User: How can an antibody grip a site where greasy side chains lie among charged and polar ones, spread over strands and loops? The target is a Roadblock/LC7 domain-containing protein from Azospirillum.

Target sequence: MAVASKLVINIEVDDRSVLFPDGKFLSHITLHEDETPEGGEAVRMEGVFHFNESRLGPEIASLEIEDARELARSILDAVFQGRTQHVLSQTTKVAVVFNPNGFVLRFGEGSALRELFIGSPAIIRLAQGILRMTDRLSAMPAH

Starting antibody Fv: VH: QVQLVQSGAEVKKPGASVKVSCKAFGYTFTSYVIHWVRQAPGQGLEWVGWIYPYDGSTNYAQKFQGRVTMTRDTSISTAYMELSRLRSDDTAVYYCARLQIIGDYLGIWGQGTMVTVSS VL: DIQMTQSPSSVSASVGDRVTIACRASESIFGHLNWYQQRPGKAPQLLIYAASNLASGVPSRFSGSGSGTDFTLTINSLQPEDFATYYCQQYLDMLSTFGGGTKLEIK

The two are predicted to dock like this:
């Protein structure tokens, strides 16, 4: 086989107790290998939603390796501390918003705002998946 | 239809207690945090605290610590706020409101319960 | 504890005017700020969440901006139904604090 498979990590969420206003719910998050416009390595996150009858998979965010690592750390800090955590950079704004029954991931701001609800067990698995992906991307040869 | 319906107005004397109820309709009661917010006549909104009906956990504003108790009865989808040792400056409309988790805002409000504390 | 300072406490304006209401937090709340409208005798209603996002059904003449500690609500081309009291609310870690309110009155 001449082409190596890219890593895809799937994080099951499926929390129907928290519906979006249009009646959809987040089923799972997928993590993909991606590139920045400058050719650097990134982690692309996609949400897979169920909407009455069909699956919709809108793009959530694409994070450079260091921002993805900061998000994973912020997730774990939010879980252990029971407090909202923030990842802020020149290109990335993410909040891990604490709620008693889980967490809201808040990406971007203004008209680009995206929000996902994730329960405690699933958000820990998301942090683990992000770290696995960043480790893979960091280990890849430059050429 | 999602709504919160509160108990009727109360008149109390200083030193008494009051217990206001907030009954939820049209959604899974245990899945959403309920906030309590009060408003004295002609004044602004003041946060009292919240209760998470799933496990009964609460968090109260420091001003009300030791005087407020929030409870719920999941069998009838009802949240309660009890305020003790009432004084005249507790006269207010007391609202319950449901937290909308996506967006993190108070989206559904009860109609309010007037509590009057007078001698 | 995060203090929310809202100004002005009241403003008198005419239909068609542009009105700006300010809200300041005592420490960074990032973008964790909501705006509510309250008509006399009614419960508050959400206008804007996450500093700048309009709630469903809110007219586009309302806008919010700000991040960190300084936030504004702007009403362009004021309408008769906009005469009400406006509150900001911080909601960081589900600990809520409201601003003191701004009463918008017809001139």
């Amino acid at each position: 086989m001449a082409v190596a498979s890219k890593l895809v990590i799937n994080i099951e969420v499926d929390d129907r107790s928290v519906l979006f206003p249009d009646g959809k719910f987040l089923s799972h998050i997928t993590l993909h290998e991606d590139e920045t416009p400058e050719g650097g390595e990134a982690v692309r996150m996609e949400g897979v939603f169920h909407f009455n009858e069909s699956r919709l998979g809108p793009e959530i965010a694409s994070l450079e390796i260091e921002d993805a690592r900061e998000l994973a750390r912020s997730i774990l800090d939010a879980v252990f501390q029971g407090r909202t955590q923030h990842v802020l950079s020149q290109t990335t704004k993410v909040a891990v918003v604490f709620n008693p029954n889980g967490f809201v991931l808040r990406f971007g701001e203004g008209s680009a705002l995206r929000e996902l609800f994730i329960g405690s067990p699933a958000i820990i698995r998301l942090a683990q998946g992000i770290l696995r992906m960043t480790d893979r991307l960091s280990a890849m040869p430059a050429h | 239809q999602v709504q919160l319906v509160q108990s009727g107005a109360e008149v109390k004397k200083p030193g008494a207690s009051v217990k206001v109820s907030c009954k939820a309709f049209g959604y899974t009661f245990t899945s959403y945090v309920i906030h309590w917010v009060r408003q004295a006549p002609g004044q602004g909104l003041e946060w009292v605290g919240w209760i998470y009906p799933y496990d009964g956990s609460t968090n109260y504003a420091q001003k009300f610590q030791g005087r407020v108790t929030m409870t719920r009865d999941t069998s009838i989808s009802t949240a309660y706020m009890e305020l003790s040792r009432l004084r005249s400056d507790d006269t207010a409309v007391y609202y319950c409101a449901r937290l909308q988790i996506i967006g993190d805002y108070l989206g559904i409000w009860g109609q309010g319960t007037m509590v009057t504390v007078s001698s | 504890d995060i203090q929310m300072t809202q100004s002005p406490s009241s403003v008198s304006a005419s239909v068609g005017d542009r009105v700006t209401i300010a809200c300041r937090a005592s420490e960074s709340i990032f973008g964790h700020l909501n705006w509510y409208q309250q008509r006399p005798g009614k419960a508050p209603q959400l206008l804007i969440y996450a500093a700048s996002n309009l709630a469903s059904g809110v007219p586009s003449r309302f806008s919010g901006s700000g991040s960190g500690t300084d936030f504004t609500l702007t009403i362009n081309s004021l309408q008769p139904e906009d005469f009400a009291t406006y509150y900001c609310q911080q909601y960081l870690d589900m600990l809520s604090t409201f601003g003191g309110g701004t009463k918008l009155e017809i001139k």

Advisor: It has to cover the nonpolar patches while finding partners for the polar groups it shields from water. At the start, heavy-chain loops meet the target's Val18, Phe20, Pro100 and Phe117, while light-chain loops reach its Arg83, Thr84, His86 and Leu113. All structures and binding outcomes here are computed from modelled interfaces, not measured. Numbering runs sequentially along each chain.

User: What does the first trial, heavy-chain L99M with light-chain L92R, do?

Advisor: It ranks far lower than the start. Light-chain Leu92 in CDR-L3 originally rests against target Thr84, while heavy-chain Leu99 in CDR-H3 only grazes target Asn99. The variant has no reliable pose. An arginine might be repelled by target Arg83, but this trial cannot separate the swaps.

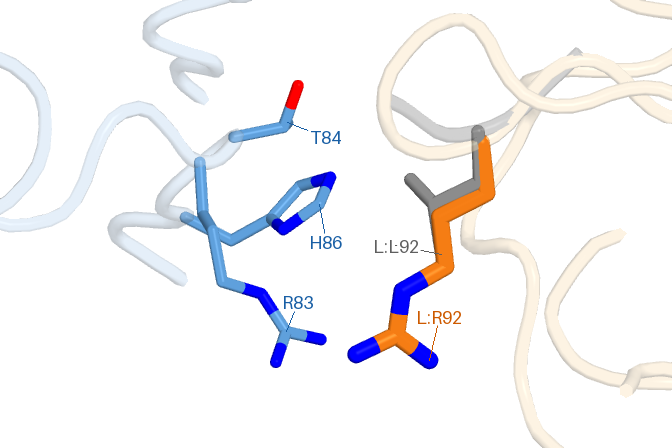
Light-chain L92R is overlaid on the earlier pose, with the old side chain gray, the new one orange, and target Arg83, Thr84 and His86 blue. These views use one predicted model apiece and draw its polar contacts as dashes; the discussion ignores those that don't recur across predictions.

User: And light-chain L92S alone?

Advisor: It comes out far behind in the prediction, with no dependable placement on the target. Serine is shorter and more polar than leucine, which suggests that nonpolar cover over target Thr84 matters.

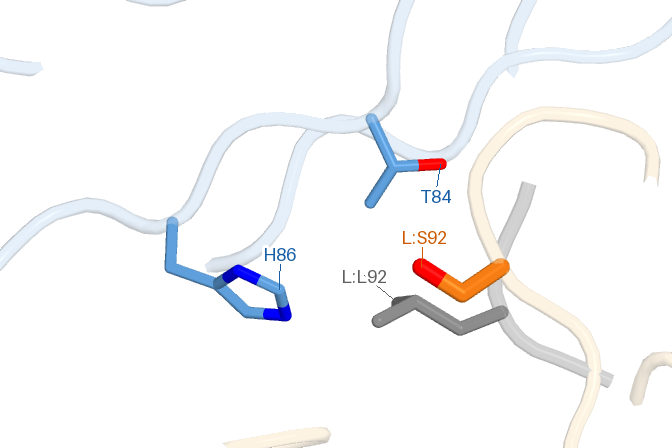
Light-chain L92S is shown with target Thr84 and His86.

User: How does heavy-chain V33M fare?

Advisor: It ranks about level, so the start remains the current lead. Both valine and methionine at this CDR-H1 position lie against target Pro100, whose ring seems to accept either nonpolar partner. Heavy-chain Ser31 gains contact with target Ser17, without evident benefit.

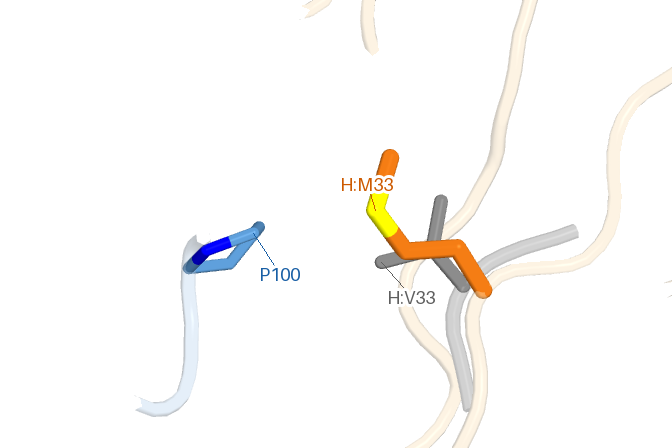
Heavy-chain V33M appears beside target Pro100.

User: What about light-chain M94Y?

Advisor: This swap is predicted to impair binding severely. The CDR-L3 methionine fits against target Asn99 and Pro100, whereas the tyrosine variant cannot be placed with confidence. A broad, rigid ring may not fit where a flexible side chain does.

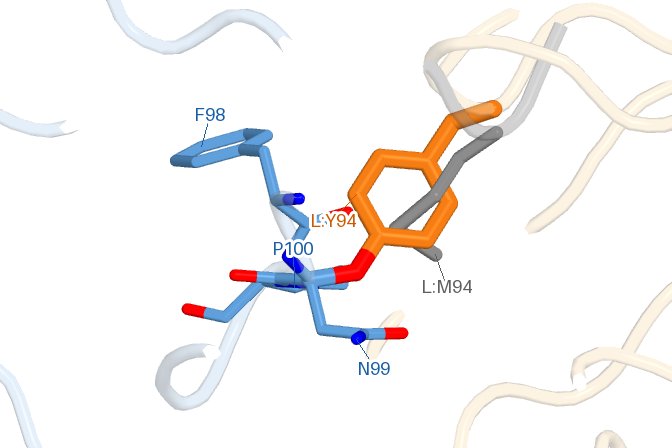
Light-chain M94Y is drawn with target Phe98, Asn99 and Pro100.

User: What happens with heavy-chain D104N?

Advisor: It is far inferior by the score. Asp104 in CDR-H3 only brushes target Val97, Asn99 and Arg106, yet asparagine yields no convincing pose. The swap keeps the size and removes the charge, so attraction to that arginine, or support for the loop's shape, may be lost.

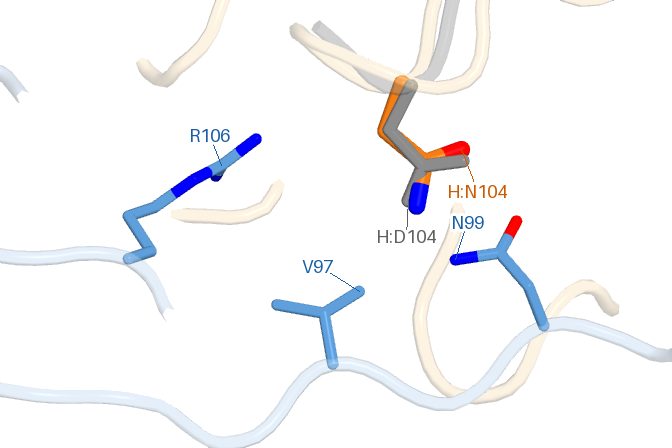
Heavy-chain D104N is shown with target Val97, Asn99 and Arg106.

User: And heavy-chain I101G?

Advisor: It ranks much lower, and its pose is uncertain. This CDR-H3 isoleucine contacts target Val18 and Phe117. Glycine removes the entire side chain and frees the backbone, which may leave the loop too flexible.

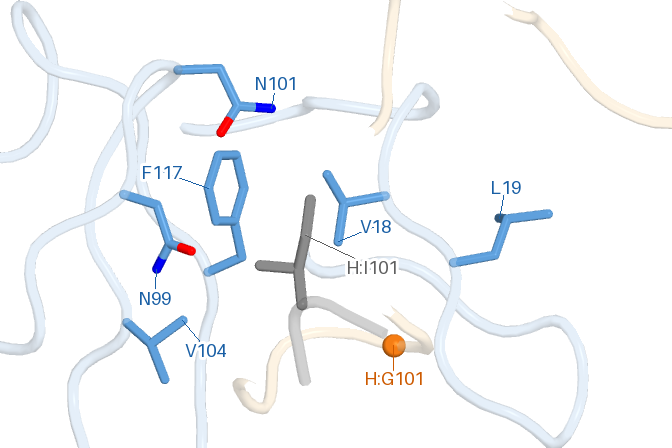
Heavy-chain I101G is overlaid on the earlier pose near target Val18, Val104 and Phe117.

User: Where does light-chain A50T land?

Advisor: Far behind in the prediction. The CDR-L2 alanine lightly touches target Arg106 and Leu113. A branched threonine may crowd that space, though there is no trustworthy pose to confirm it.

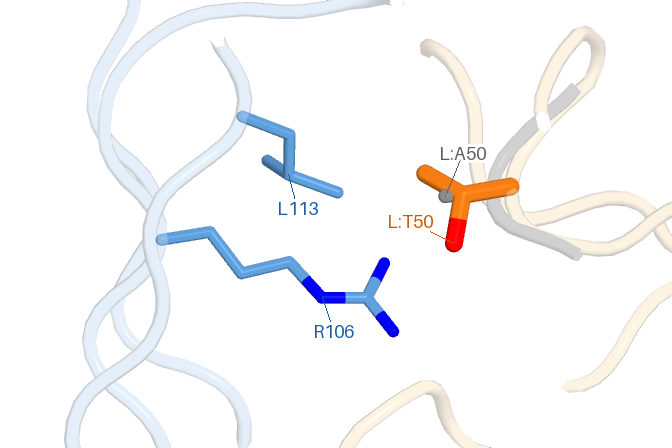
Light-chain A50T appears with target Arg106 and Leu113.

User: What about light-chain N53V/Y91D?

Advisor: The pair is greatly inferior by the score and has no settled pose. Asn53 in CDR-L2 hydrogen-bonds to the backbone of target Gly110 and leans on target Leu113; valine's side chain cannot make that bond. Tyr91 in CDR-L3 has no consistent target contact, but aspartate there could disturb the antibody's own packing. Either swap could be responsible.

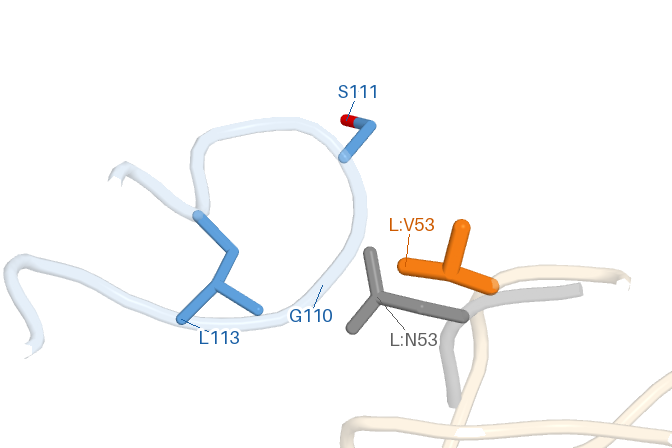
Light-chain N53V is overlaid on the earlier pose near target Gly110, Ser111 and Leu113.

User: How does heavy-chain L99H do?

Advisor: It is predicted to improve binding and becomes the current lead. Histidine, like the leucine before it, only grazes target Asn99. A polar ring may suit that amide neighbour better, but the contacts do not explain the gain.

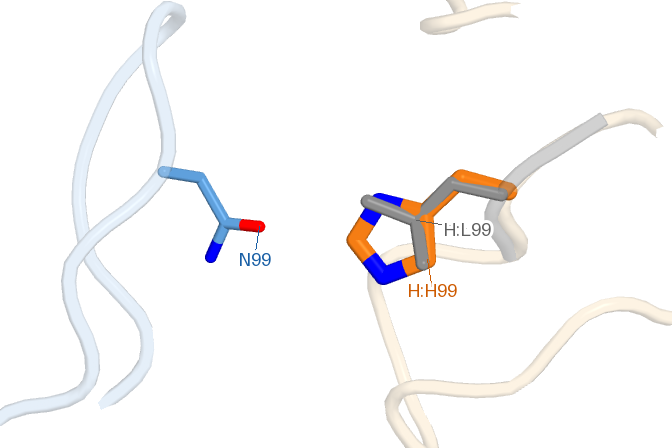
Heavy-chain L99H is shown beside target Asn99.

User: With that carried forward, what does heavy-chain I101A do?

Advisor: It comes out about even and is not kept. Alanine retains contact with target Phe117 but loses Val18. Elsewhere, heavy-chain Gln100 gains a hydrogen bond to the target's Leu19 backbone, heavy-chain Ile102 meets target Leu116, and light-chain His32 meets target Val97. These may compensate. Set beside glycine, which was tried on the earlier lead, this suggests that a methyl group is enough here.

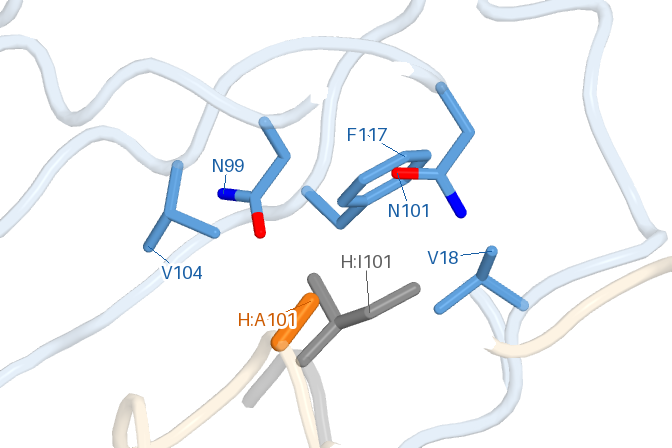
Heavy-chain I101A is drawn with target Val18, Val104 and Phe117.

User: And heavy-chain Y32R/Y52G?

Advisor: The ranking hardly moves, so the current lead stands. In CDR-H1, Tyr32 skims target Leu19, while arginine also skims Ser17, Val18 and Asn101. In CDR-H2, glycine gives up Tyr52's packing against target Pro100 and Asn101. Heavy-chain Ile101 picks up target Asn99. Gains may offset losses, or neither swap may matter much.

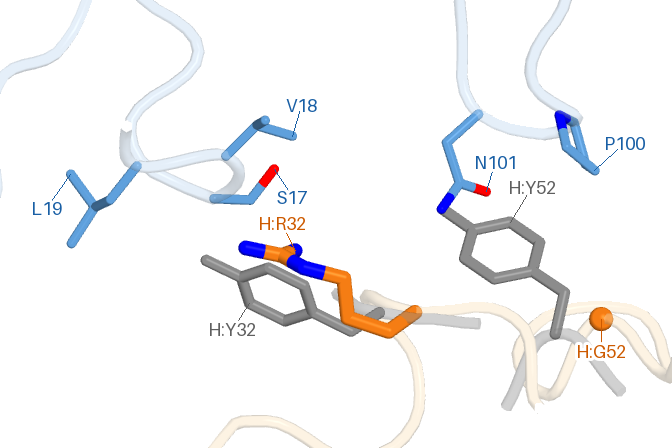
Heavy-chain Y32R/Y52G appears with target Ser17, Val18, Leu19, Pro100 and Asn101.

User: What is the outcome for light-chain H32Y?

Advisor: It ranks far below the current lead. This CDR-L1 histidine hydrogen-bonds to target His86 and Arg106, and with tyrosine no reliable pose emerges. The longer side chain probably cannot put its hydroxyl where the ring nitrogens sit.

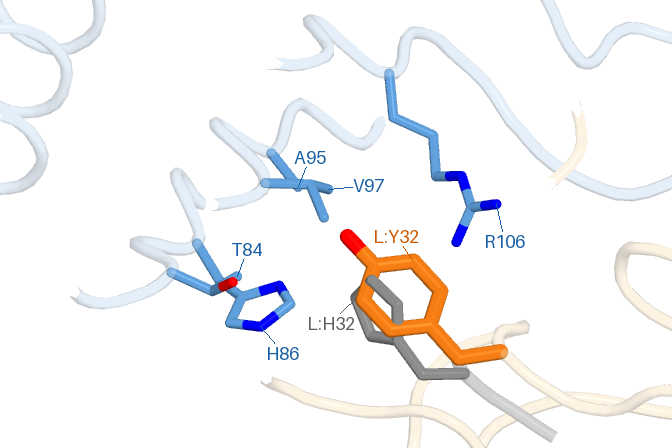
Light-chain H32Y is shown with target Thr84, His86, Val97 and Arg106.

User: How about heavy-chain I102L with light-chain G31Q?

Advisor: Together they come out ahead in the prediction, and both enter the current lead. In CDR-H3, leucine keeps isoleucine's contacts with target Phe20, Val104 and Glu115 but drops Pro21 and Phe117. In CDR-L1, glycine just reaches target Arg106, while glutamine also brushes Gly108 and Glu109. Light-chain Asn53 gains packing against target Leu113. The overall fit may be better, but neither swap can take the credit alone.

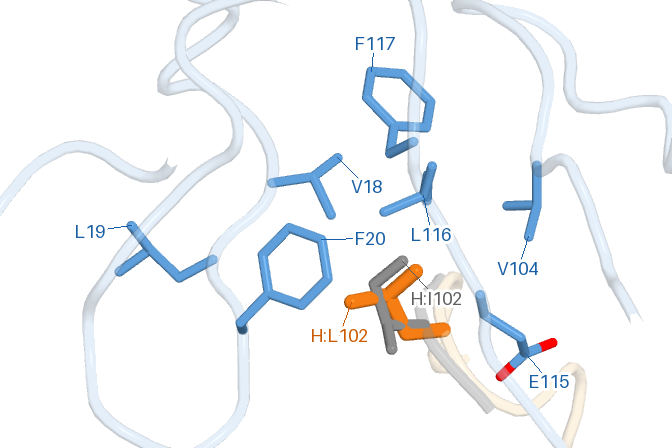
Heavy-chain I102L is drawn with target Val18, Phe20, Val104, Glu115 and Phe117.

User: What does light-chain H32T do?

Advisor: It is predicted to impair binding sharply, leaving the pose unresolved. In the current lead, the histidine hydrogen-bonds to target His86. Threonine can form hydrogen bonds too, but may be too short to make this one.

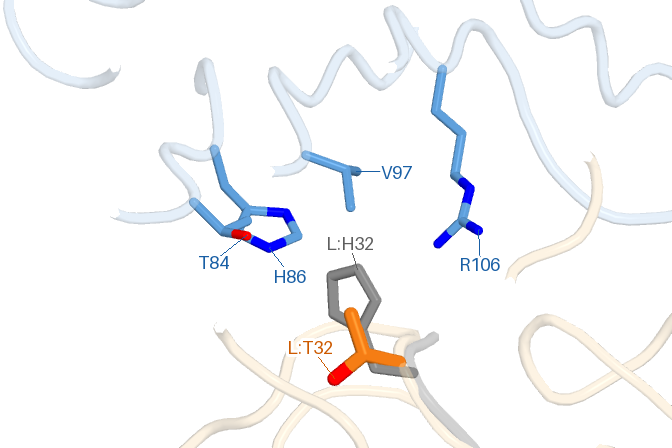
Light-chain H32T appears with target Thr84, His86, Val97 and Arg106.

User: And heavy-chain Y52K with light-chain Q31Y?

Advisor: By the score, that pair is far inferior. The lysine keeps tyrosine's contact with target Pro100 and adds a hydrogen bond to its backbone. The new light-chain tyrosine trades glutamine's glancing contacts for packing against target Arg106, to which light-chain His32 also bonds. However, light-chain Asp93 loses a hydrogen bond and packing with target Thr84. That loss may outweigh the gains, though which swap causes it is unclear.

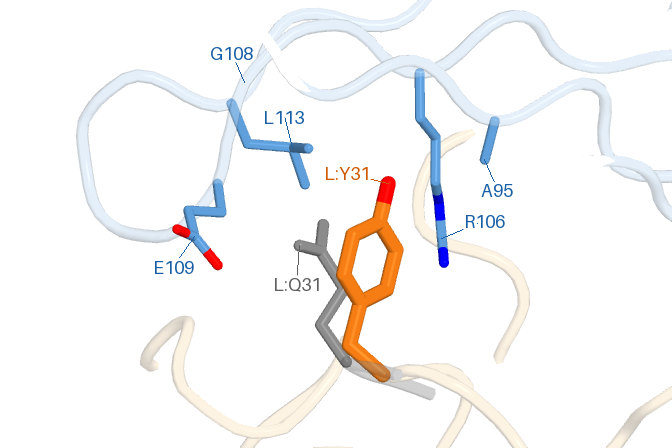
Light-chain Q31Y is shown with target Arg106, Gly108, Glu109 and Leu113.

User: How does light-chain H32S compare?

Advisor: It falls far behind in the prediction and gives no credible pose. Serine probably cannot reach target His86 as histidine does. With tyrosine and threonine also ranking much lower, polarity alone seems insufficient without histidine's geometry.

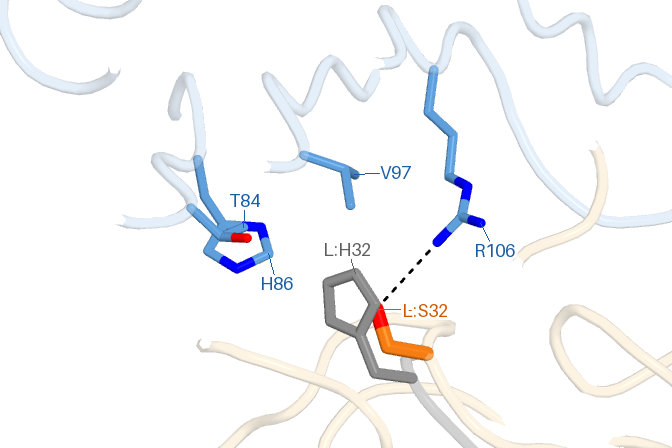
Light-chain H32S is drawn with target Thr84, His86, Val97 and Arg106.

User: What about light-chain N53T?

Advisor: It ranks higher and is carried forward. Threonine preserves asparagine's hydrogen bond to the target's Gly110 backbone and its packing against Gly110 and Leu113. Light-chain Tyr49, in the framework, now also meets that leucine. A compact side chain that keeps the bond may let the surfaces settle closer.

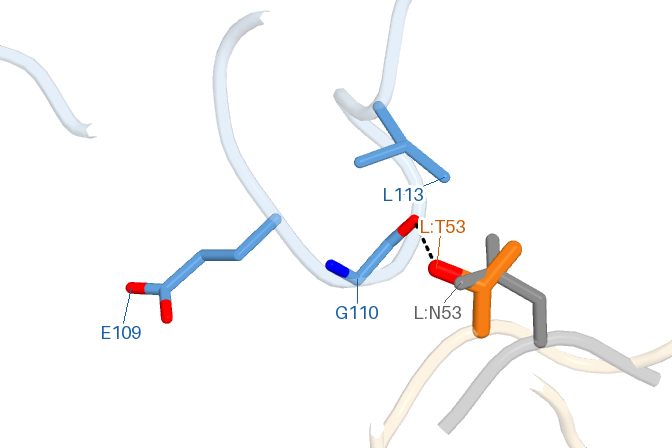
Light-chain N53T appears with target Glu109, Gly110 and Leu113.

User: Which design is best overall?

Advisor: The one with heavy-chain L99H/I102L and light-chain G31Q/N53T. It is far superior to the start by the score, and its interface is modelled with confidence.

Its sequence: VH: QVQLVQSGAEVKKPGASVKVSCKAFGYTFTSYVIHWVRQAPGQGLEWVGWIYPYDGSTNYAQKFQGRVTMTRDTSISTAYMELSRLRSDDTAVYYCARHQILGDYLGIWGQGTMVTVSS VL: DIQMTQSPSSVSASVGDRVTIACRASESIFQHLNWYQQRPGKAPQLLIYAASTLASGVPSRFSGSGSGTDFTLTINSLQPEDFATYYCQQYLDMLSTFGGGTKLEIK

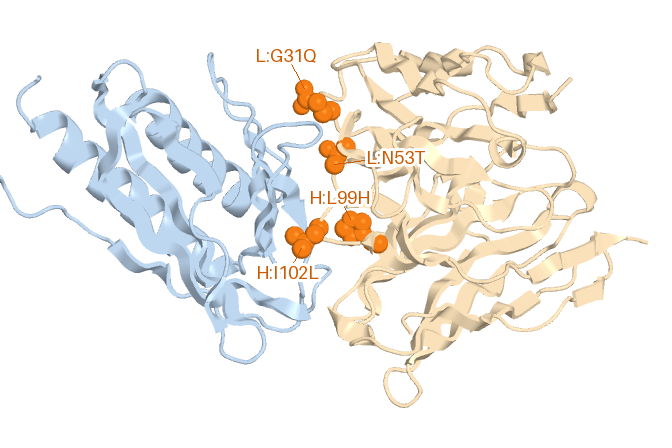
The whole final complex shows the target in pale blue and the antibody in pale orange, with side chains that differ from the start as orange spheres.

User: What does this target want from a binder?

Advisor: The predictions favor nonpolar side chains at heavy-chain positions 101 and 102, facing target Val18, Phe20, Val104 and Phe117, with the backbone of heavy-chain Gly103 bonding to target Arg106 and Glu115. Alanine appears sufficient at 101. Heavy-chain His99 and Asp104 are preferred despite their faint contacts, and target Pro100 accepts valine or methionine at heavy-chain 33.

On the light-chain side, they favor His32 bonding to target His86, nonpolar Leu92 and hydrogen-bonding Asp93 at target Thr84, flexible Met94 beside target Pro100, and compact, polar Thr53 at the target's Gly110 backbone.

They disfavor glycine at heavy-chain 101, neutral asparagine at heavy-chain 104, extra bulk at light-chain 50 or 94, replacement of light-chain His32, and changes that sacrifice contact with target Thr84.